User: A tryptophan stands out in the site on this target, a DUF4303 domain-containing protein from Pseudomonadota. It sits in a loop, with acidic residues nearby.

The target: MSSIDSLEAQVKAALLERLPAVLQSIPRDEALYCLLLCYTNEDTGAAWPPFLVWGKTSYRDQIVATGESVSYYLWAPDEIREVQGYDDEYWFDDESLVELCARHADLIDVGNSQEPVLRVLAGLVPEVRRLVQAAGLPVTDDFVVAYADNTGAVDTVGAMEAVVDSSLWAVLKQRGYV

The starting 75-residue minibinder: SLYEKIKNIPKSPDPNFEAKRILRILEQRLHNKRKIKDRDEIIKLIREYIKNVDKIPLKKIVDFALKVLELIEKH

Modelled complex:
Amino acid sequence: MSSIDSLEAQVKAALLERLPAVLQSIPRDEALYCLLLCYTNEDTGAAWPPFLVWGKTSYRDQIVATGESVSYYLWAPDEIREVQGYDDEYWFDDESLVELCARHADLIDVGNSQEPVLRVLAGLVPEVRRLVQAAGLPVTDDFVVAYADNTGAVDTVGAMEAVVDSSLWAVLKQRGYV
Amino acid sequence: SLYEKIKNIPKSPDPNFEAKRILRILEQRLHNKRKIKDRDEIIKLIREYIKNVDKIPLKKIVDFALKVLELIEKH
């Protein structure tokens, strides 16, 4: 196993180890329509590990009521954060995880590609979905786990189709959410 | 470089969008810098700048972003 593959596996394992406690801390007074694994486009290596943003149904209802660019605003963590505020997010900032992620990021910089980061995020999606279910979080019938750029430069929908089940994707399209 | 991107905010086709984009990059870099004194207070200030980007002179945003970058690069 190459050193980049070993670090990739270690980063994934470290995030999964920490996630159950984070999910238990999420308020349960409102259903969530999404949980986003957020990265920073163009600065991915320097800004690793990711952080979490969750979208509440009240925000989704607000965006749908405006009728403007719904498929963009529902899945843009930067827009969610500006409207919901900064209490509906979690930053993985413990020292050992940050140091591990820095070592992984150094190898990404040598390769001049953020693909290893995106591969970790895509691989985490199904595991995070299972952990959300195990935590018993209140979620909508069309609940999405995906990864998303926080800078606003990259539209999340382009990545979502690859990580969302085809049956769920069809529901989202029917509802005008993608 | 990030320094050049900050300097070029006023020349962007959409300076407010570019300012917010760069401030979000700086926020995320700061989360990884646990040893910076006043880190959390600086993050809160970044968020205030993002929220009020259309009400703050671009020069002030650029000057602030450059100070944050300098601090990050020292640590």
């Amino acid at each position: 196993m190459s050193s980049i593959d070993s670090l990739e596996a270690q980063v994934k394992a470290a995030l999964l180890e920490r996630l159950p406690a984070v999910l238990q801390s999420i308020p349960r007074d409102e259903a969530l329509y999404c949980l986003l694994l957020c990265y920073t486009n163009e600065d991915t290596g320097a800004a690793w590990p990711p952080f979490l943003v969750w979208g509440k149904t009240s925000y989704r209802d607000q965006i749908v009521a405006t009728g403007e660019s719904v498929s963009y605003y529902l899945w843009a963590p930067d827009e969610i954060r500006e409207v919901q505020g900064y209490d509906d997010e979690y930053w993985f900032d413990d020292e050992s995880l940050v140091e591990l992620c820095a070592r992984h990021a150094d190898l990404i910089d040598v390769g001049n590609s953020q693909e290893p980061v995106l591969r970790v995020l895509a691989g985490l999606v199904p595991e995070v979905r299972r952990l959300v279910q195990a935590a018993g979080l209140p979620v909508t019938d069309d609940f999405v786990v995906a990864y998303a750029d926080n800078t606003g430069a990259v539209d999340t929908v382009g990545a979502m189709e690859a990580v969302v089940d085809s049956s769920l994707w069809a529901v989202l399209k029917q509802r005008g959410y993608v | 470089s990030l320094y050049e991107k900050i300097k070029n905010i006023p020349k962007s086709p959409d300076p407010n969008f570019e300012a917010k984009r760069i401030l979000r990059i700086l926020e995320q870099r700061l989360h990884n810098k646990r040893k910076i004194k006043d880190r959390d207070e600086i993050i809160k200030l970044i968020r205030e700048y993002i929220k009020n980007v259309d009400k703050i002179p671009l020069k002030k945003i650029v000057d602030f972003a450059l100070k944050v970058l300098e601090l990050i690069e020292k640590h």

How does the binder meet it?

Expert: Every structure here is modeled, so every effect on binding is a prediction, not a measurement. The binder's second helix lies across the site, with Q28 and H31 against that tryptophan, the target's W91. Several binder arginines and lysines pair with target carboxylates.

User: Tell me whether R21Q/R47K affects binding.

Expert: It seems to: predicted binding weakens. On the binder's second helix, neutral Q21 loses the salt bridge to the target's E42. On the third, the shorter K47 loses the one to E89. Either loss could matter, and the start remains the current lead.

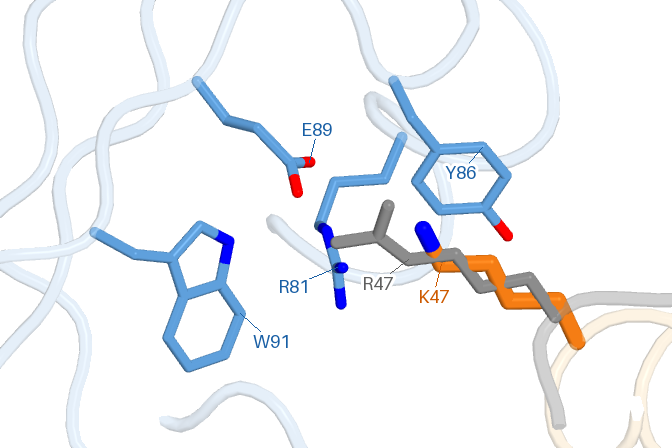
R47K near target R81, Y86 and E89, with the old side chain gray, the new one orange and target residues blue. Only one of the repeated predictions is pictured each time, with dashes for its possible hydrogen bonds; the text follows the consensus of the predictions, so the two can differ.

User: Weaker or stronger: the binder with K20R/Q28D/R29Y/K35Y?

Expert: Much weaker, by prediction, with no reliable placement on the target. Binder Q28 was hydrogen-bonding to the target's T40, and R29 pairing with D43. Adding negative charge and removing positive charge plausibly suits this acidic surface poorly.

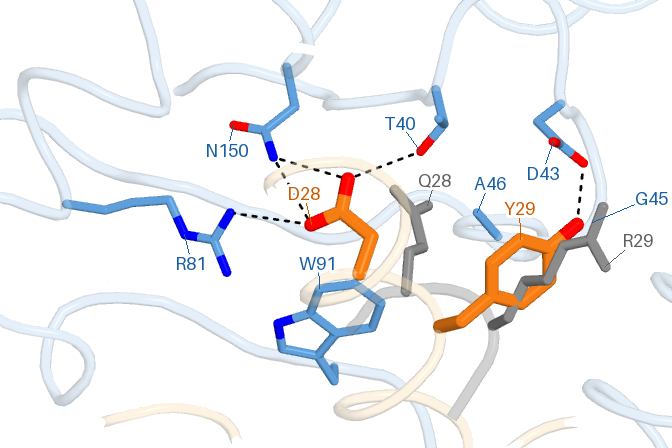
Q28D/R29Y with target T40, D43 and W91.

User: If E27Y/Q28E/H31M/R47S were made, would binding suffer?

Expert: Yes, badly, in the model. The binder docks differently: Y27 and S47 give up salt bridges to the target's R81 and E89, and M31 moves from W91 to T151. No single mutation can be blamed.

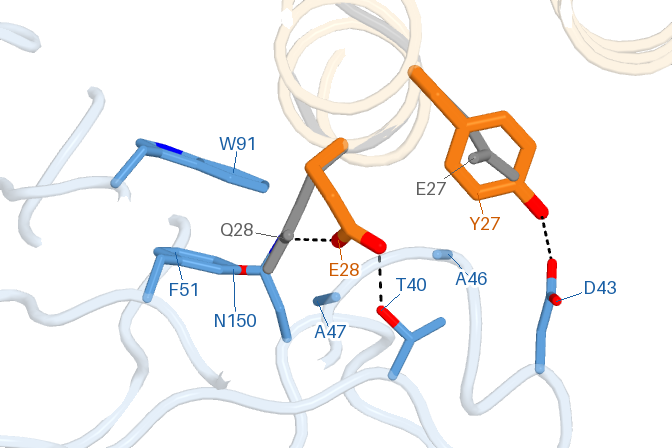
Q28E/E27Y near target T40, D43 and W91, with the old binder laid onto the new pose.

User: Imagine the current lead with only I50W. How would its affinity compare?

Expert: Far lower, as computed. I50, on the binder's third helix, rests against the target's E82. Tryptophan spreads across D78, E79 and E82, the binder shifts, and its K20 and R24 both lose their salt bridges to E82. The ring is probably too bulky here.

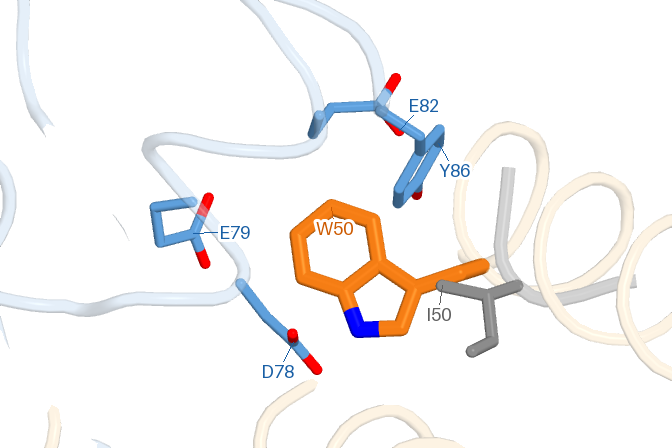
I50W beside target D78, E79 and E82.

User: Does R21H/H31M/N32Y/R47Y affect binding?

Expert: Apparently: modeled binding weakens. Binder Y32 gains contact with the target's P49, W91 and D93, and M31 stays on W91. But replacing both arginines removes the bridges to E42 and E89, which may outweigh the added packing.

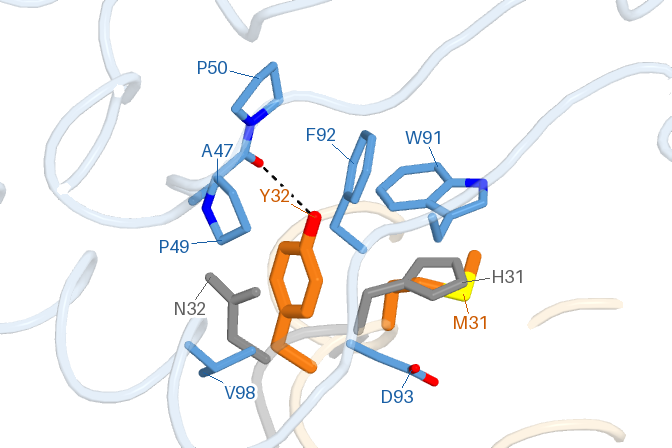
N32Y/H31M among target P49, W91, D93 and V98.

User: Weaker or stronger with E27A?

Expert: Far weaker, the prediction says. E27, on the binder's second helix, pairs with the target's R81, a positive charge amid the acids. Alanine cannot do so, and the binder's Q28 also loses its hydrogen bond to T40. The pairing seems worth having even with the target's negative E89 close by.

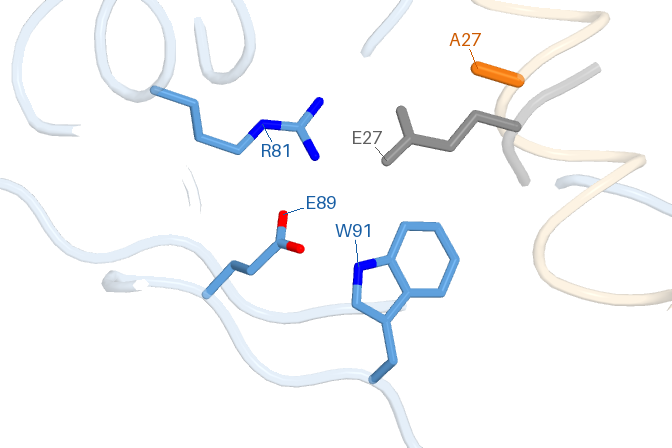
E27A facing target R81, E89 and W91.

User: Would binding suffer with R21Y/R29N/R34Q/R47K?

Expert: Yes, severely, in the prediction, which finds no dependable binding arrangement. These four binder arginines contacted the target's E42, D43, D93 backbone and E89, respectively. Losing so much charge complementarity is a likely cause.

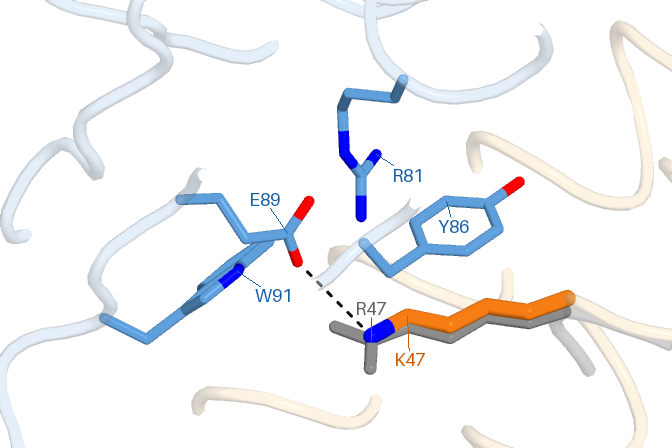
R47K with target R81, Y86 and E89.

User: How would affinity compare with R24K/Q28E/R34H/R47N?

Expert: Predicted affinity is far lower, and the binder's position is again uncertain. Its R24 was bridging the target's D78 and E82 while hydrogen-bonding to the T151 backbone, a spread lysine would struggle to match. The other mutations make the binder more negative, which may also hurt.

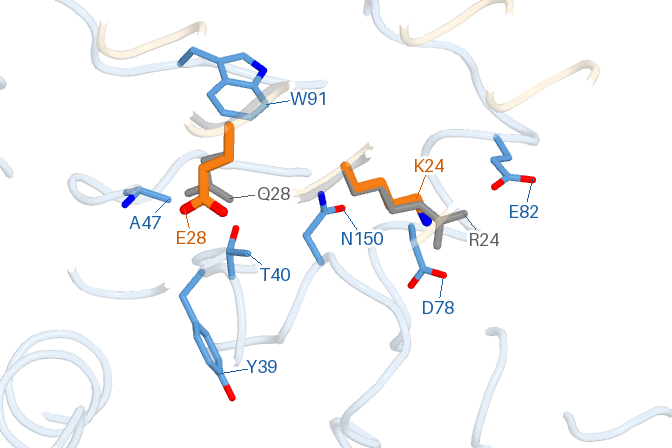
Q28E/R24K laid onto the earlier design's pose, near target T40, D78 and E82.

User: Tell me whether N32L affects binding.

Expert: It seems to: predicted binding improves. At the end of the binder's second helix, N32 hydrogen-bonds to the target's W48 backbone and touches V98. Leucine gives those up to sit against A47, while binder R34 gains contact with D94. A nonpolar side chain plausibly suits this largely hydrophobic patch. This variant becomes the current lead.

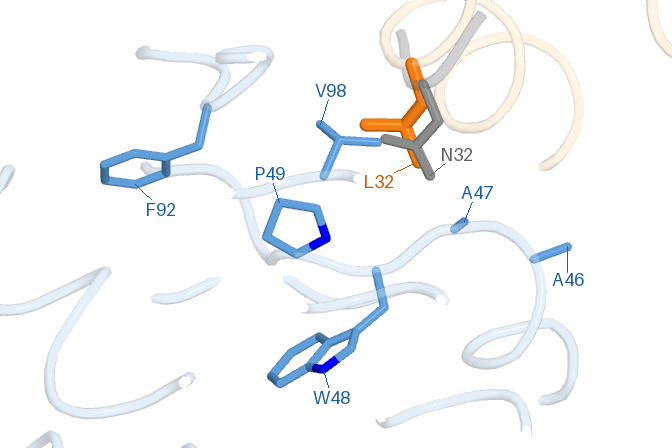
N32L beside target A47, W48, P49 and V98.

User: Weaker or stronger with K5R/K20R/I25Y/I50M added?

Expert: Much weaker, as modeled. Binder R20 bridges to the target's E82 and Y25 hydrogen-bonds to E42, but R5 only grazes E42 and M50 has no lasting contact. Binder F17, R21 and R24 also lose packing against the target's T151 and G152. Tyrosine's bulk, mid-helix, may be prying them away.

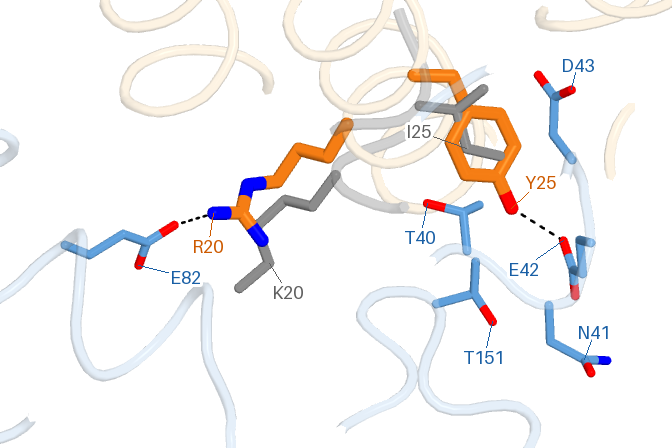
I25Y/K20R near target T40, E42, E82 and T151.

User: If R34N were made, would binding suffer?

Expert: No, it is expected to hold steady. R34, in a binder loop, pairs with the target's D93 and touches D94. Asparagine keeps neither contact, so both appear dispensable. The current lead keeps R34.

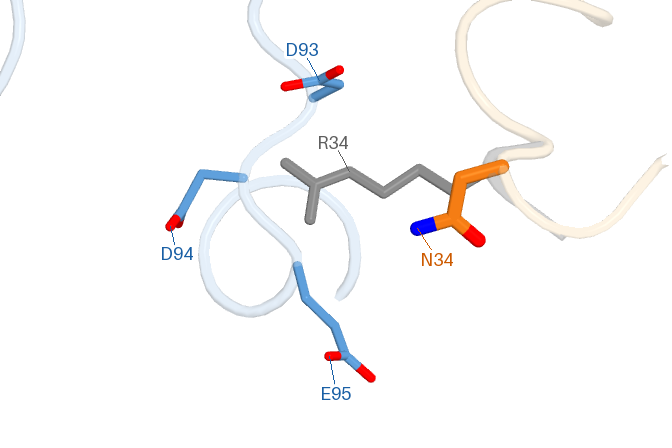
R34N near target D93, D94 and E95.

User: Imagine the current lead with I25Y/Q28L. How does affinity compare?

Expert: Far lower, by prediction. Binder L28 still touches the target's F51 and W91 but cannot hydrogen-bond to T40 or the A47 backbone. Y25 leaves T40 and bonds to D43. Packing on T151 and G152 falls away as in the earlier I25Y step, which casts suspicion on tyrosine without isolating it.

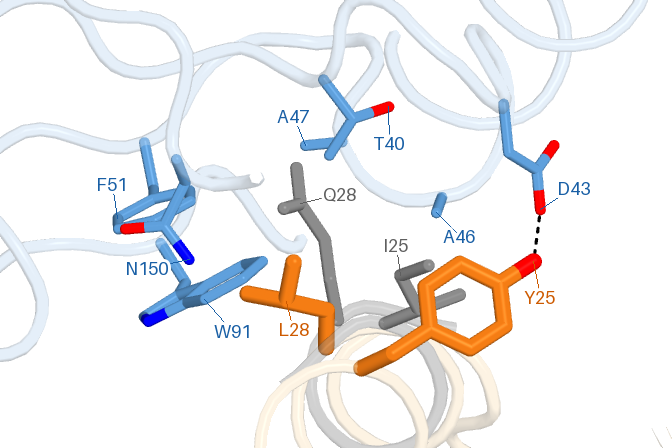
Q28L/I25Y among target T40, D43, F51 and W91.

User: Does K5T affect binding?

Expert: It doesn't appear to, in the model. The binder's first helix loses its salt bridge to the target's E42, perhaps tolerably because binder R21 also pairs with that glutamate. K5 stays.

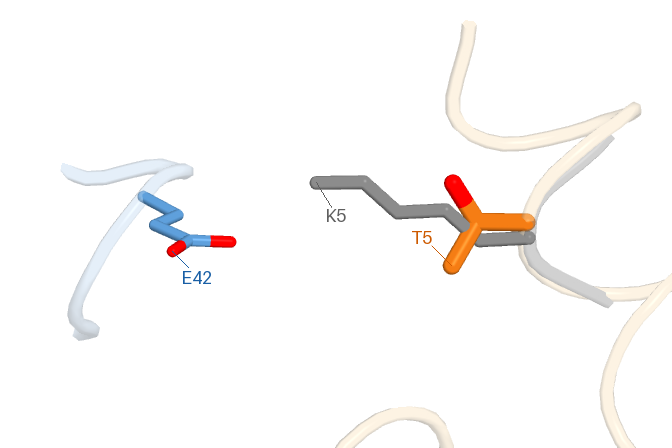
K5T near target E42.

User: Weaker or stronger with Q28Y/H31F?

Expert: Stronger, as computed. Binder Y28 keeps the packing on the target's A47, F51 and W91, and trades glutamine's hydrogen bonds for one to the P49 backbone. F31 extends beyond W91 to F92 and D93. Aromatic rings plausibly fit this aromatic patch, and both join L32 in the current lead.

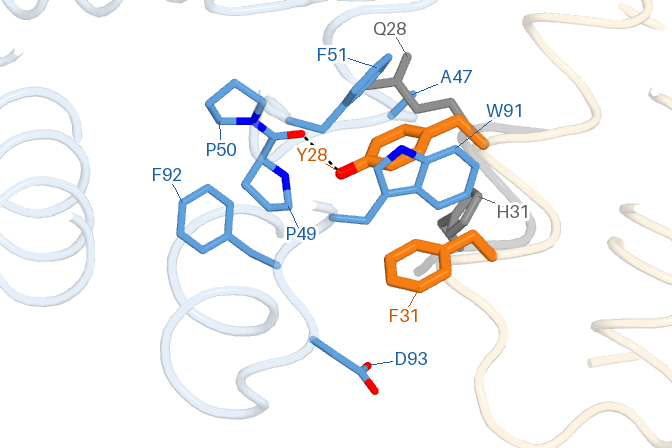
Q28Y/H31F against target P49, F51, W91 and F92.

User: Would binding suffer with F17M/Y28K/F31T/L32W?

Expert: Yes, heavily, the prediction says. Binder M17 loses the target's G152, T31 touches only W91, and W32 moves from A47 to W48 and P49. K28 loses F51 and the P49 hydrogen bond, and its charge probably suits that nonpolar spot poorly.

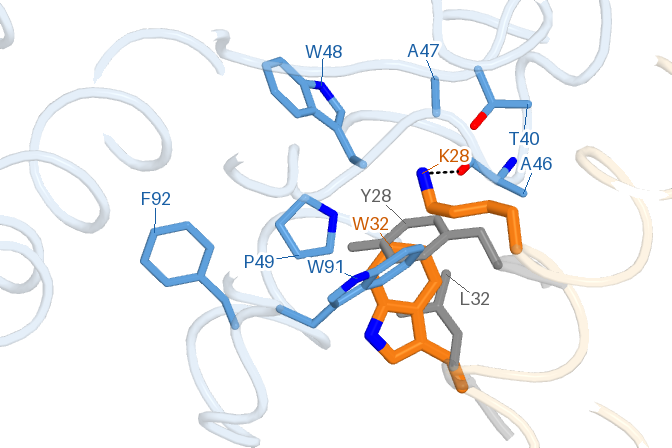
Y28K/L32W near target A46, W48, P49 and W91.

User: How would affinity compare with F31M alone?

Expert: Roughly unchanged, in the model. Methionine keeps the target's W91 but drops F92 and D93. Phenylalanine's extra reach therefore seems unnecessary, hinting that Y28 mattered more in the earlier gain. The current lead retains F31.

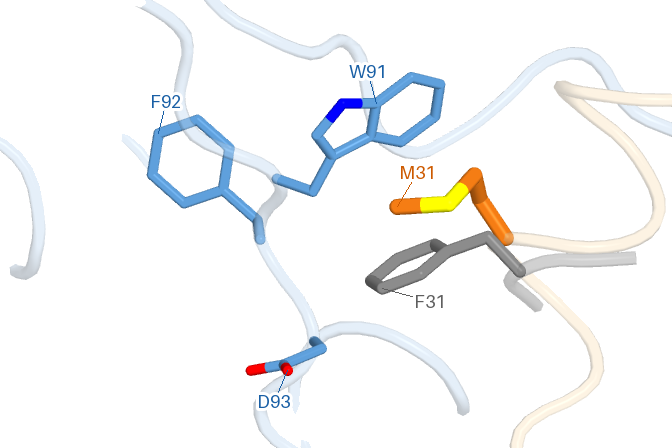
F31M beside target W91, F92 and D93.

User: Tell me whether K5R/R24K affects binding.

Expert: It seems to: predicted binding weakens. Binder R5 loses the target's E42. K24 pairs with D78, but gives up arginine's bridge to E82 and its hydrogen bonds to Y86 and the D78 backbone. Since K5T loses E42 without a predicted cost, R24K is the likelier cause.

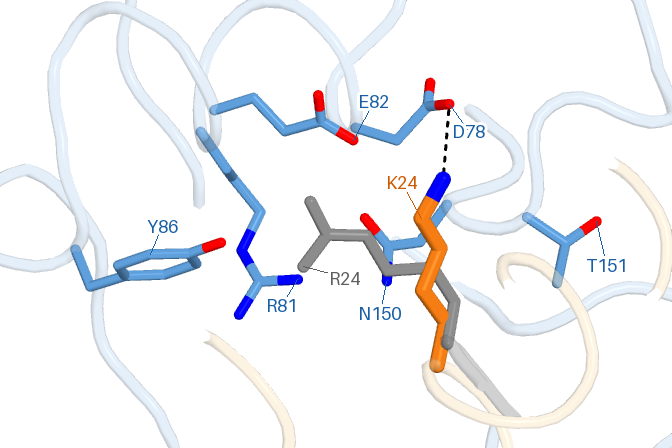
R24K among target D78, E82, Y86 and T151.

User: Weaker or stronger with I25Q/Y28H/F31H/V53P?

Expert: Stronger, by prediction. Binder Q25 keeps its packing on the target's T40 and D43 and adds a hydrogen bond to the N41 backbone. H28 preserves tyrosine's contacts and also hydrogen-bonds to T40. H31 touches only W91, and binder R24 regains its D78 salt bridge and T151 backbone bond. Position 53, in a loop, stays off the target, so contacts cannot explain any effect of proline. The added hydrogen bonds plausibly help, though no mutation is isolated. All four carry forward.

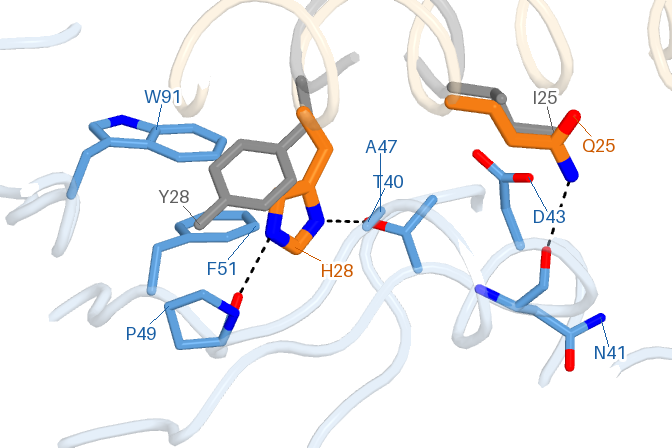
Y28H/I25Q among target T40, N41, P49 and W91.

User: Which design comes out best overall?

Expert: That one, which is predicted to bind far better than the start, with a confidently modeled interface. Its net mutations are I25Q/Q28H/N32L/V53P, since position 31 has returned to histidine.

Its sequence: SLYEKIKNIPKSPDPNFEAKRILRQLEHRLHLKRKIKDRDEIIKLIREYIKNPDKIPLKKIVDFALKVLELIEKH

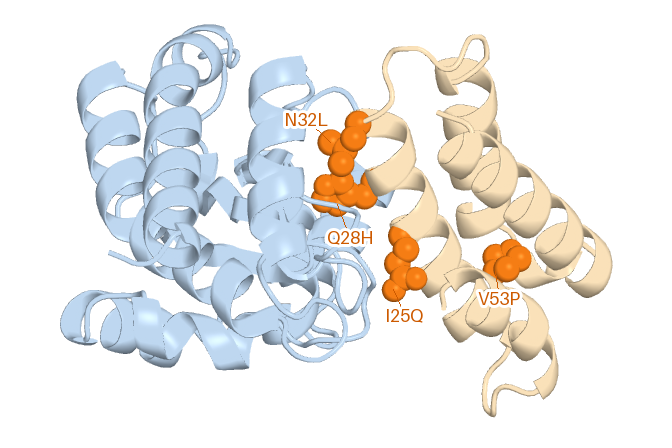
The whole final complex, with the target pale blue, the binder pale orange and side chains differing from the start as orange spheres.

User: What does this target want from a binder?

Expert: The predictions favor a second helix that combines packing with well-placed charges. Binder position 28 suits a ring that can hydrogen-bond, histidine or tyrosine, against the target's A47, F51 and W91. Leucine suits 32, and glutamine fits the polar loop beside 25. Position 31 accepts histidine, phenylalanine or methionine against W91.

They also favor binder E27 opposite the target's R81, and R24 by D78 and E82. Binder R21, R29 and R47 look worth keeping, though none is changed alone, whereas K5 and R34 appear replaceable.

The models argue against tryptophan at 50 and, less directly, against tyrosine at 25, a charge at 28, or removing several arginines at once.